Mutating an antibody Fv against a DUF19 domain-containing protein

The target is a DUF19 domain-containing protein from Candidatus Atelocyanobacterium thalassa.

Target sequence: MILLKHKFNLLKVCIGSLIINLYIIPLNIYTNAQNSWNQYSVCINQLKKFEIEGEDAATACSDALIPKELSKCVSIIGNTTQINGNDSLRACFQVRRPVDLGNCVANIYQIFPSQTYINTNLDINKTNSLTLLDSCRSSLNPKLYSECVIATIKEVENITHIKAMSICLTAENMF

Starting Fv, numbered sequentially along each chain: VH: QVQLKQSGPGLVQPSQSLSITCTVSGFSLTDYAVHWVRQSPGKGLEWLGVILWYGSTFYNTPFTSRLSINKDNSKSQVFFKMNSLQSNDTAIYYCARGPFGVFAGLDYWGQGTLVTVSA VL: DILLTQSPVILSVSPGERVSFSCRASQSVRHFLHWYQQRTNGSPRLLIKYTDELADGIPSRFSGSGSGTDFTLSINSVESEDIADYYCQQTNSAPLTFGAGTKLELK

Predicted starting complex, target first:
């Protein structure tokens, strides 16, 4: 006999005598939480939001160390930039701490001159996106790297974001 | 607990300036953007501009010549100033927080400041 | 500027009914579409971010769906506290723009 703390219709299971409790069945009051219970379903569904095909999402999530961190990395980038989902996935998969990569990319992207808030004809092209992804991926400490880039642009007059990124990555190699 | 509290005058004479201070708590202005949005019967909700966490500002085009947004990170205050008010600037003015920078929805809003421009 | 067209202007429903709000964009906003609730005399309250993600503290009876140019906010069982105006907003392109709103009222 299994003693249960809460209802079987979500995460709760109930008790009694030798009869297992009746599976109180799958009450159709299972809410939206059923997909969030399976880490692979959460990962795949999050990736598909960013135009990643389902088979590619399933492969990436099944091979990830922590599927939820992989999809969170892609979500951070996809919600804060215009970078392609497949490029983001590729970068997020190649690092041990995907969320740190995602935050690095998001923070630096905001200082690029061609964001949504800038009413210009400039597009972020694939080369700039790949350079940003690669710089954050190559950094030994993406959080400190992004802080360095931002401080350099703030404090050094007339420096470009690309040059600030180069300086900060070079400085990491001196420690 | 995240809060945005607004202060400033409610009645403004034509051609004068409007100043509203948005005092924030529960988060740092060095981590979040603050947007300004107004609401009027004629135009509904209208985005006015934003100050980003690193201090850059962007204004909606009709307001670029008369709108200024500044902040003081150490005082947790954002300052909204709009010059040359006309009667059609009568609206409720809001400050609102934007997480994750440039593309985020506005997750916390000030209480609003009703601004009436006398005819 | 990206125009967001909300329909209908007014929704009249009974408590417990399912209701859906439509928002259509004049061009693709991808997943950068957010939904707000505004009760009488209140400030806007973020309900749904990025098309389908519930904001913190929002009841699960709210859901969002769509992509590109066509978006839907749904309430699966309307409660009296849901009486409010509902707005969509896009953040894909500056200037950021809002729909004109849909009023939800009880019969």
């Amino acid at each position: 006999m299994i003693l249960l703390k809460h209802k079987f219709n979500l995460l709760k299971v109930c008790i009694g005598s030798l009869i297992i409790n009746l599976y109180i069945i799958p009450l159709n009051i299972y809410t939206n939480a059923q997909n969030s219970w399976n880490q692979y379903s959460v990962c795949i569904n999050q990736l598909k939001k960013f135009e990643i095909e389902g088979e590619d999402a399933a492969t990436a999530c099944s091979d990830a160390l922590i599927p939820k961190e992989l999809s969170k990395c892609v979500s951070i980038i996809g919600n804060t930039t215009q970078i392609n989902g497949n490029d983001s996935l590729r970068a997020c998969f190649q690092v041990r701490r995907p969320v740190d990569l995602g935050n690095c990319v998001a923070n630096i992207y905001q200082i690029f001159p061609s964001q949504t808030y800038i009413n210009t004809n400039l597009d972020i092209n694939k080369t700039n996106s790949l350079t940003l992804l690669d710089s954050c991926r190559s950094s030994l400490n993406p959080k400190l790297y992004s802080e360095c880039v931002i401080a350099t642009i703030k404090e050094v007059e007339n420096i470009t974001h690309i040059k600030a990124m180069s300086i900060c990555l070079t400085a990491e190699n001196m420690f | 607990q995240v809060q945005l509290k607004q202060s400033g005058p409610g009645l403004v004479q034509p051609s004068q300036s409007l100043s509203i201070t948005c005092t924030v708590s529960g988060f740092s202005l060095t981590d979040y953007a603050v947007h300004w949005v107004r609401q009027s019967p004629g135009k509904g909700l209208e985005w006015l501009g934003v100050i980003l966490w690193y201090g850059s500002t962007f204004y909606n085009t009709p307001f670029t010549s008369r709108l200024s947004i500044n902040k003081d990170n150490s005082k947790s205050q954002v300052f909204f100033k709009m010059n040359s008010l006309q009667s059609n600037d009568t609206a409720i003015y809001y400050c609102a927080r934007g997480p994750f920078g440039v593309f985020a929805g506005l997750d916390y809003w000030g209480q609003g400041t009703l601004v009436t421009v006398s005819a | 500027d990206i125009l967001l067209t909300q329909s209908p202007v007014i929704l009249s429903v009974s408590p417990g009914e399912r209701v859906s709000f439509s928002c259509r964009a004049s061009q693709s906003v991808r997943h950068f579409l957010h939904w707000y609730q505004q009760r009488t005399n209140g400030s806007p309250r973020l309900l749904i971010k990025y098309t389908d993600e519930l904001a913190d503290g929002i009841p699960s009876r709210f859901s969002g769906s769509g992509s590109g140019t066509d978006f839907t906010l749904s309430i699966n069982s309307v409660e009296s506290e849901d009486i409010a105006d509902y707005y969509c907003q896009q953040t894909n392109s500056a200037p950021l723009t809002f729909g004109a709103g849909t009023k939800l009222e009880l019969k």

All structures and effects here come from a prediction model, and no binding was measured.

The first variant changes light-chain E to K at position 53. The predicted loss is large, and the starting design remains the current lead. E53 forms a salt bridge with target K49, whereas the variant cannot be placed reliably on the target. Replacing attraction with two neighboring positive charges is the likely cause.

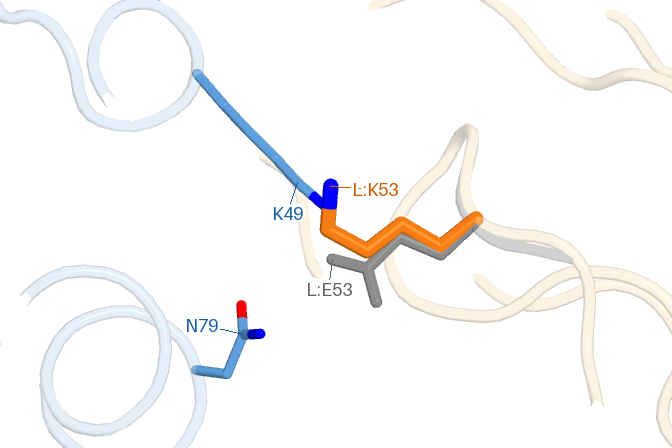
Light-chain E to K at position 53, overlaid on the earlier pose, with the old side chain gray, the new one orange and target K49 and N79 blue. Each close-up shows one of several predicted models, with close polar atoms joined by dashes; the text counts only contacts that most of the models share.

Heavy-chain V to P at position 102 is predicted to boost binding, and this variant becomes the current lead. In CDR-H3, valine packs against target Y117 and hydrogen-bonds to it through the backbone, while proline only grazes target T80 and Y117. These contacts do not explain the gain, though proline may favor a useful loop shape.

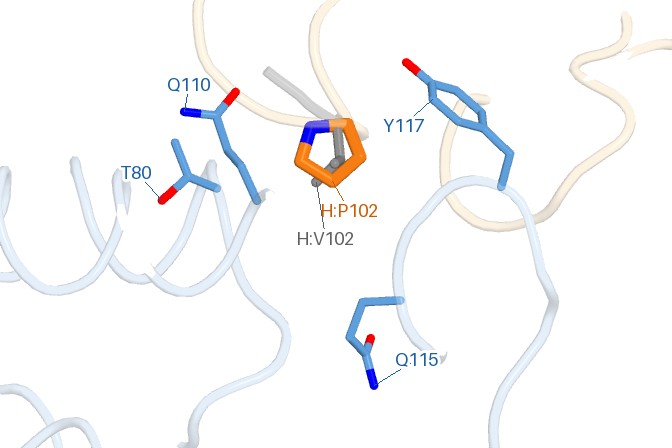
Heavy-chain V to P at position 102, with target T80, Q110 and Y117.

Next come heavy-chain G to I at position 101 and light-chain F to L at position 32. By the model, this variant is far less likely to bind. In the current lead, the G101 backbone hydrogen-bonds to target Q110 and F32 rests against target N79. The variant has no dependable pose; either a crowded loop or the missing aromatic ring could be responsible.

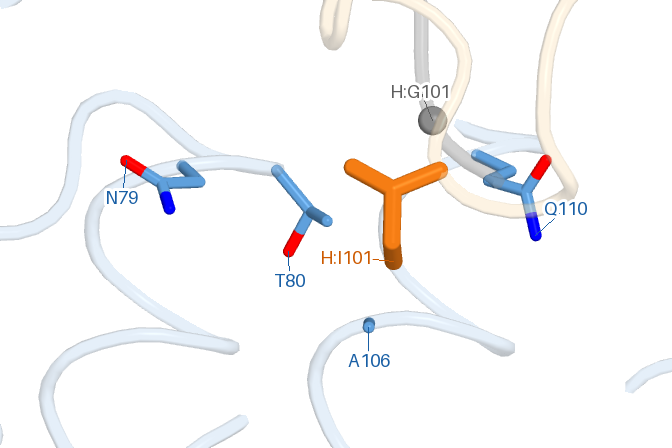
Heavy-chain G to I at position 101, overlaid on the earlier pose near target T80, A106 and Q110.

Two heavy-chain mutations, W to I at position 53 and F to S at position 103, are expected to hurt badly. W53 covers target I111, I150 and K154, and F103 covers target T80, T81 and Q82. With both rings gone, the model finds no convincing complex, plausibly because smaller side chains bury too little surface.

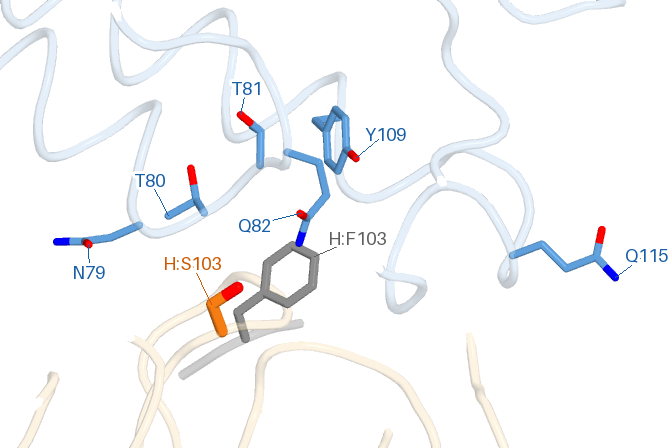
Heavy-chain F to S at position 103, with target T80, T81 and Q82.

Heavy-chain S to D at position 56 with P to G at position 99 gives a predicted gain, and both are carried forward. Neither position touches the target consistently before or after, and heavy-chain Y54 loses its packing on target I111. Any benefit is presumably indirect, through charge or loop geometry, and cannot be assigned to one mutation.

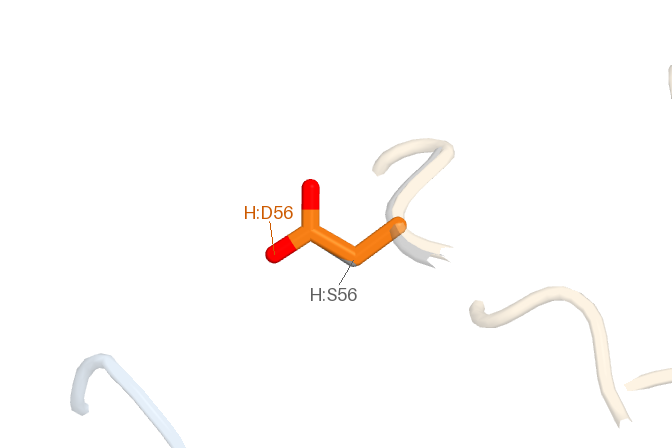
Heavy-chain S to D at position 56, with the old binder overlaid on the new pose and no target residue close enough to draw.

For light-chain A to L at position 94, the predicted effect is strongly negative. This CDR-L3 alanine sits against target Y117, and leucine leaves the binding pose uncertain. The space probably fits a methyl group but not a larger, branched side chain.

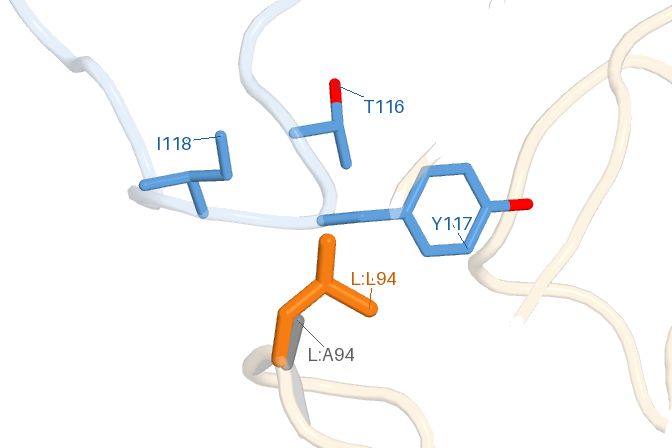
Light-chain A to L at position 94, overlaid on the earlier pose beside target T116, Y117 and I118.

Heavy-chain F to L at position 58 is predicted to diminish binding. The CDR-H2 phenylalanine packs on target Y117, but leucine keeps no stable contact, suggesting that the ring's reach matters. Heavy-chain L52 also loses its contact with Y117, and heavy-chain D31 its salt bridge to target K154.

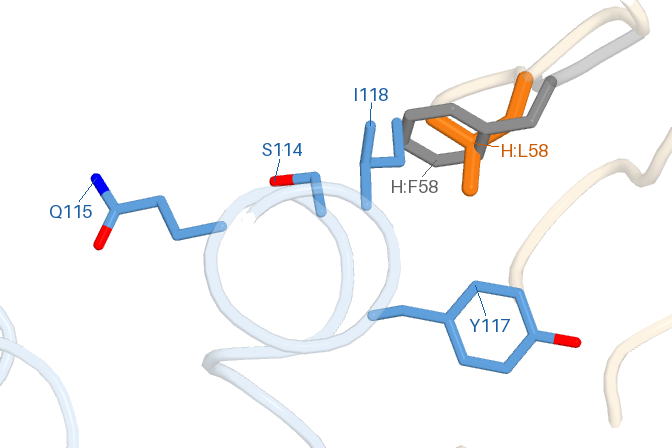
Heavy-chain F to L at position 58, with target Y117 and I118.

Heavy-chain V to W at position 50 is expected to hurt. Both side chains pack on target Y117. The variant even adds contacts, from heavy-chain Y54 to target I111 and from light-chain Y50 to the backbone of target N79. The contacts therefore leave the loss unexplained, although tryptophan may strain the fit.

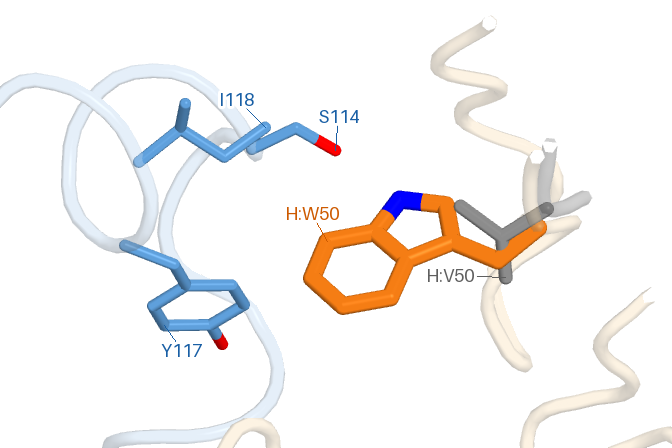
Heavy-chain V to W at position 50, with target Y117 and I118.

Heavy-chain T to G at position 30 with P to L at position 102 brings a large predicted loss. The backbone hydrogen bond from position 30 to target K154 disappears, and position 102 trades packing on target T80 for Y117. Heavy-chain D31 and L52 again lose their contacts with target K154 and Y117, respectively. Both mutations could loosen their loops, and their effects cannot be separated.

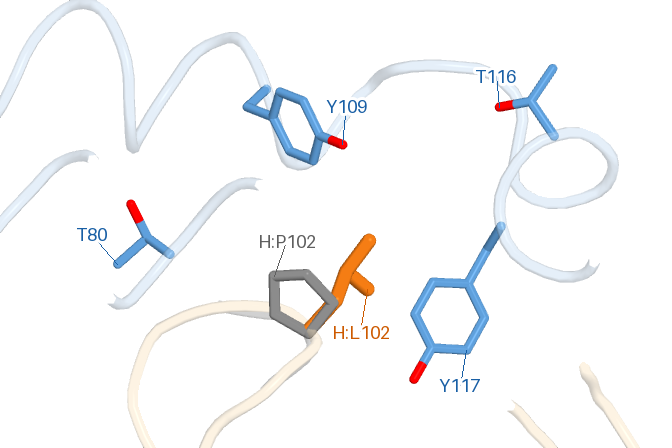
Heavy-chain P to L at position 102, with target T80, Y109 and Y117.

With light-chain F to Y at position 32 and E to Y at position 53, binding is far less likely, by the model. In the current lead, F32 packs on target N79, while E53 hydrogen-bonds to N79 and pairs with target K49. No reliable pose remains. Losing the negative charge is a plausible cause, though the added hydroxyl at 32 may contribute.

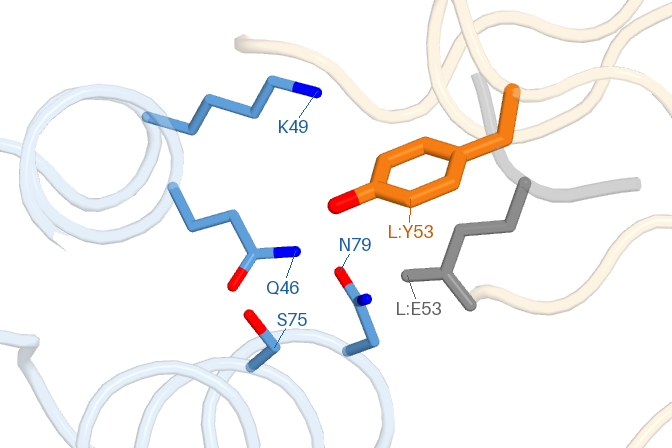
Light-chain E to Y at position 53, with target K49 and N79.

Heavy-chain P to Y at position 102 leaves predicted binding about the same, so proline stays. Where proline packs on target T80, tyrosine packs on target Q110 and Y117 and hydrogen-bonds to the Q110 backbone. The position evidently has room for a large residue, but the extra contacts bring no net benefit.

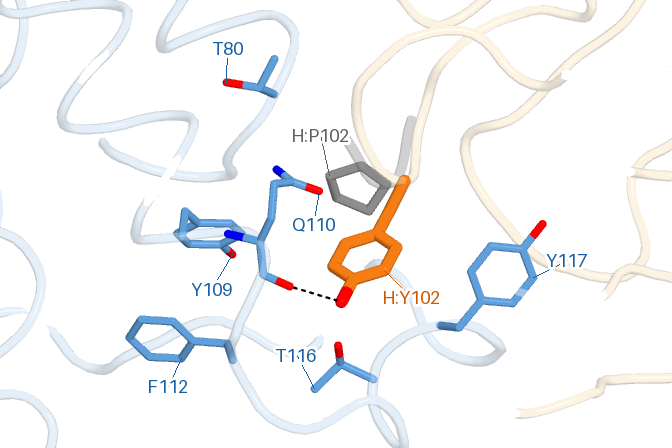
Heavy-chain P to Y at position 102, with target T80, Q110 and Y117.

The predicted effect of heavy-chain F to L at position 103 with light-chain E to D at position 53 is negative. Leucine keeps target T81 and Q82 but loses T80 and T116. Aspartate still hydrogen-bonds to target N79, yet seems too short to reach K49. A new hydrogen bond from light-chain Y50 to the target N79 backbone apparently does not compensate.

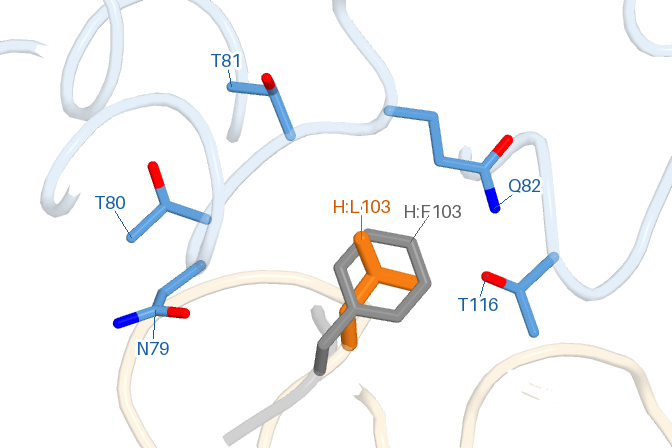
Heavy-chain F to L at position 103, with target T80, T81, Q82 and T116.

Heavy-chain Y to R at position 54 is predicted to be roughly neutral and is not kept. Tyrosine only brushes target Q110, F112 and S114, and arginine only brushes target I111 and I153. Neither seems to contribute much.

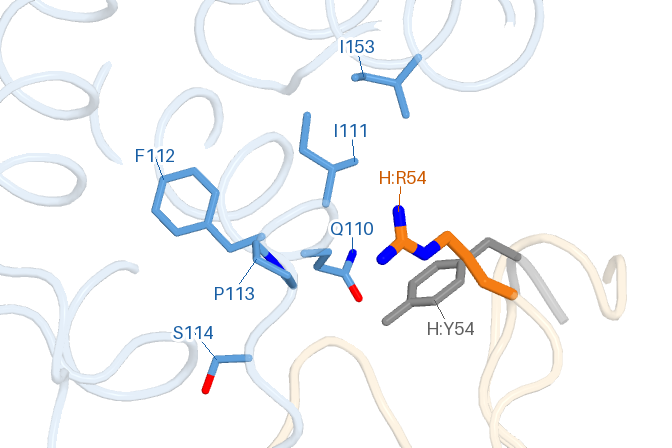
Heavy-chain Y to R at position 54, with target Q110, I111 and I153.

Light-chain R to S at position 30 with F to S at position 32 is predicted to diminish binding sharply. R30 merely skims target Q82, whereas F32 packs on target N79, and the variant has no trustworthy pose. The lost ring is the likelier cause, but position 32 is never mutated alone.

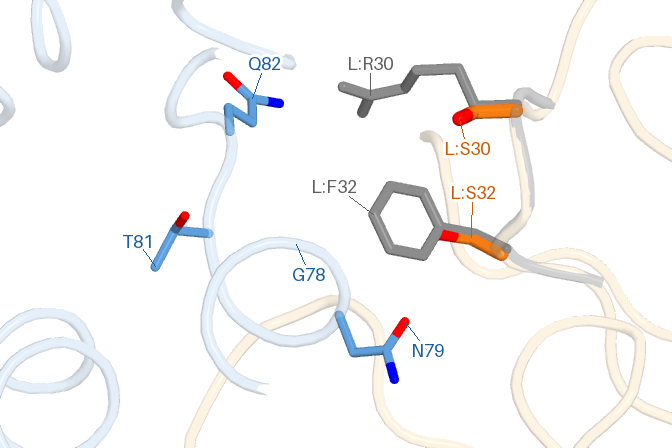
Light-chain R to S at position 30 and F to S at position 32, overlaid on the earlier pose near target N79 and Q82.

Heavy-chain F to N at position 100 with light-chain Y to L at position 50 is expected to hurt greatly. F100 spans target T80, A106, N107 and Q110, while the small, polar asparagine hardly reaches Q110. Leucine keeps the packing on target N79 but lacks Y50's backbone hydrogen bond to target K49, and light-chain E53 loses its salt bridge there. New contacts elsewhere, including heavy-chain F103 on target Y109, seem not to offset these losses.

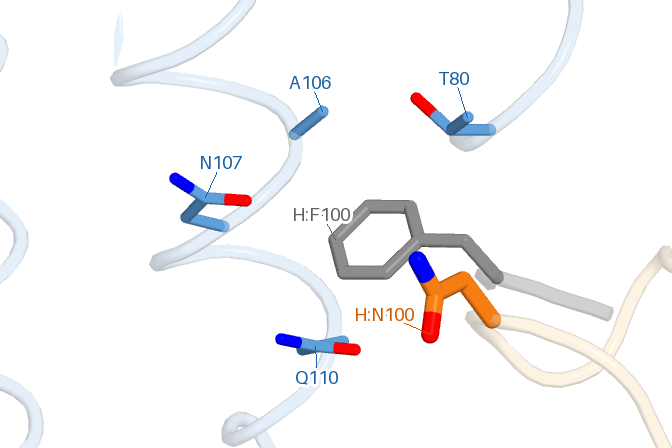
Heavy-chain F to N at position 100, with target T80, A106, N107 and Q110.

Heavy-chain Y to L at position 54 with F to Y at position 58 is expected to help, and both enter the current lead. Leucine replaces tyrosine's glancing contacts with packing on target I153, a natural hydrophobic pairing. Y58 keeps an aromatic ring against target Y117. Either mutation could account for the gain.

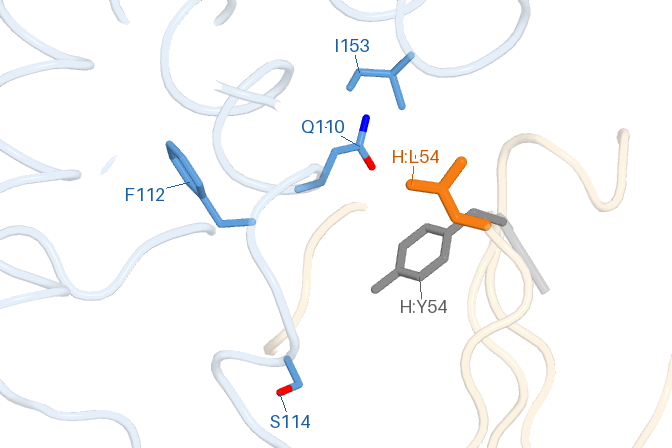
Heavy-chain Y to L at position 54, with target Q110, F112, S114 and I153.

This variant is the best overall, with a confidently modelled interface and far better predicted binding than the start. It carries heavy-chain L54, D56, Y58, G99 and P102, and its light chain is unchanged.

Final Fv: VH: QVQLKQSGPGLVQPSQSLSITCTVSGFSLTDYAVHWVRQSPGKGLEWLGVILWLGDTYYNTPFTSRLSINKDNSKSQVFFKMNSLQSNDTAIYYCARGGFGPFAGLDYWGQGTLVTVSA VL: DILLTQSPVILSVSPGERVSFSCRASQSVRHFLHWYQQRTNGSPRLLIKYTDELADGIPSRFSGSGSGTDFTLSINSVESEDIADYYCQQTNSAPLTFGAGTKLELK

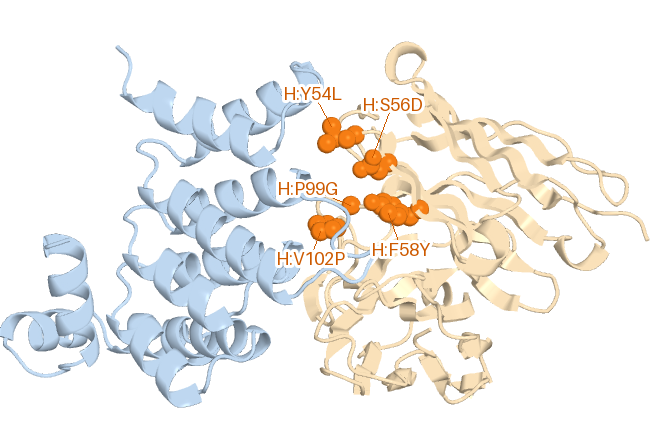
The final complex, with the target pale blue, the binder pale orange and the mutated side chains as orange spheres.

The predictions favor a snug hydrophobic enclosure for target Y117, made by heavy-chain W47, V50, L52 and an aromatic at 58, with a small residue at light-chain 94. They favor acidic partners for two target lysines: light-chain D52 and E53 for K49, and heavy-chain D31 for K154. Around target N79, the favored set is light-chain H31, F32 and Y50, which combine rings with hydrogen bonds.

Heavy-chain F100 and F103 cover target T80 and its surroundings, and heavy-chain W53 and L54 meet the isoleucines at target 111, 150 and 153. Proline or tyrosine suits heavy-chain 102. The predictions disfavor a positive charge at light-chain 53, extra bulk at heavy-chain 50 or light-chain 94, and shrinking the well-packed aromatics, although most evidence on those rings comes from paired mutations.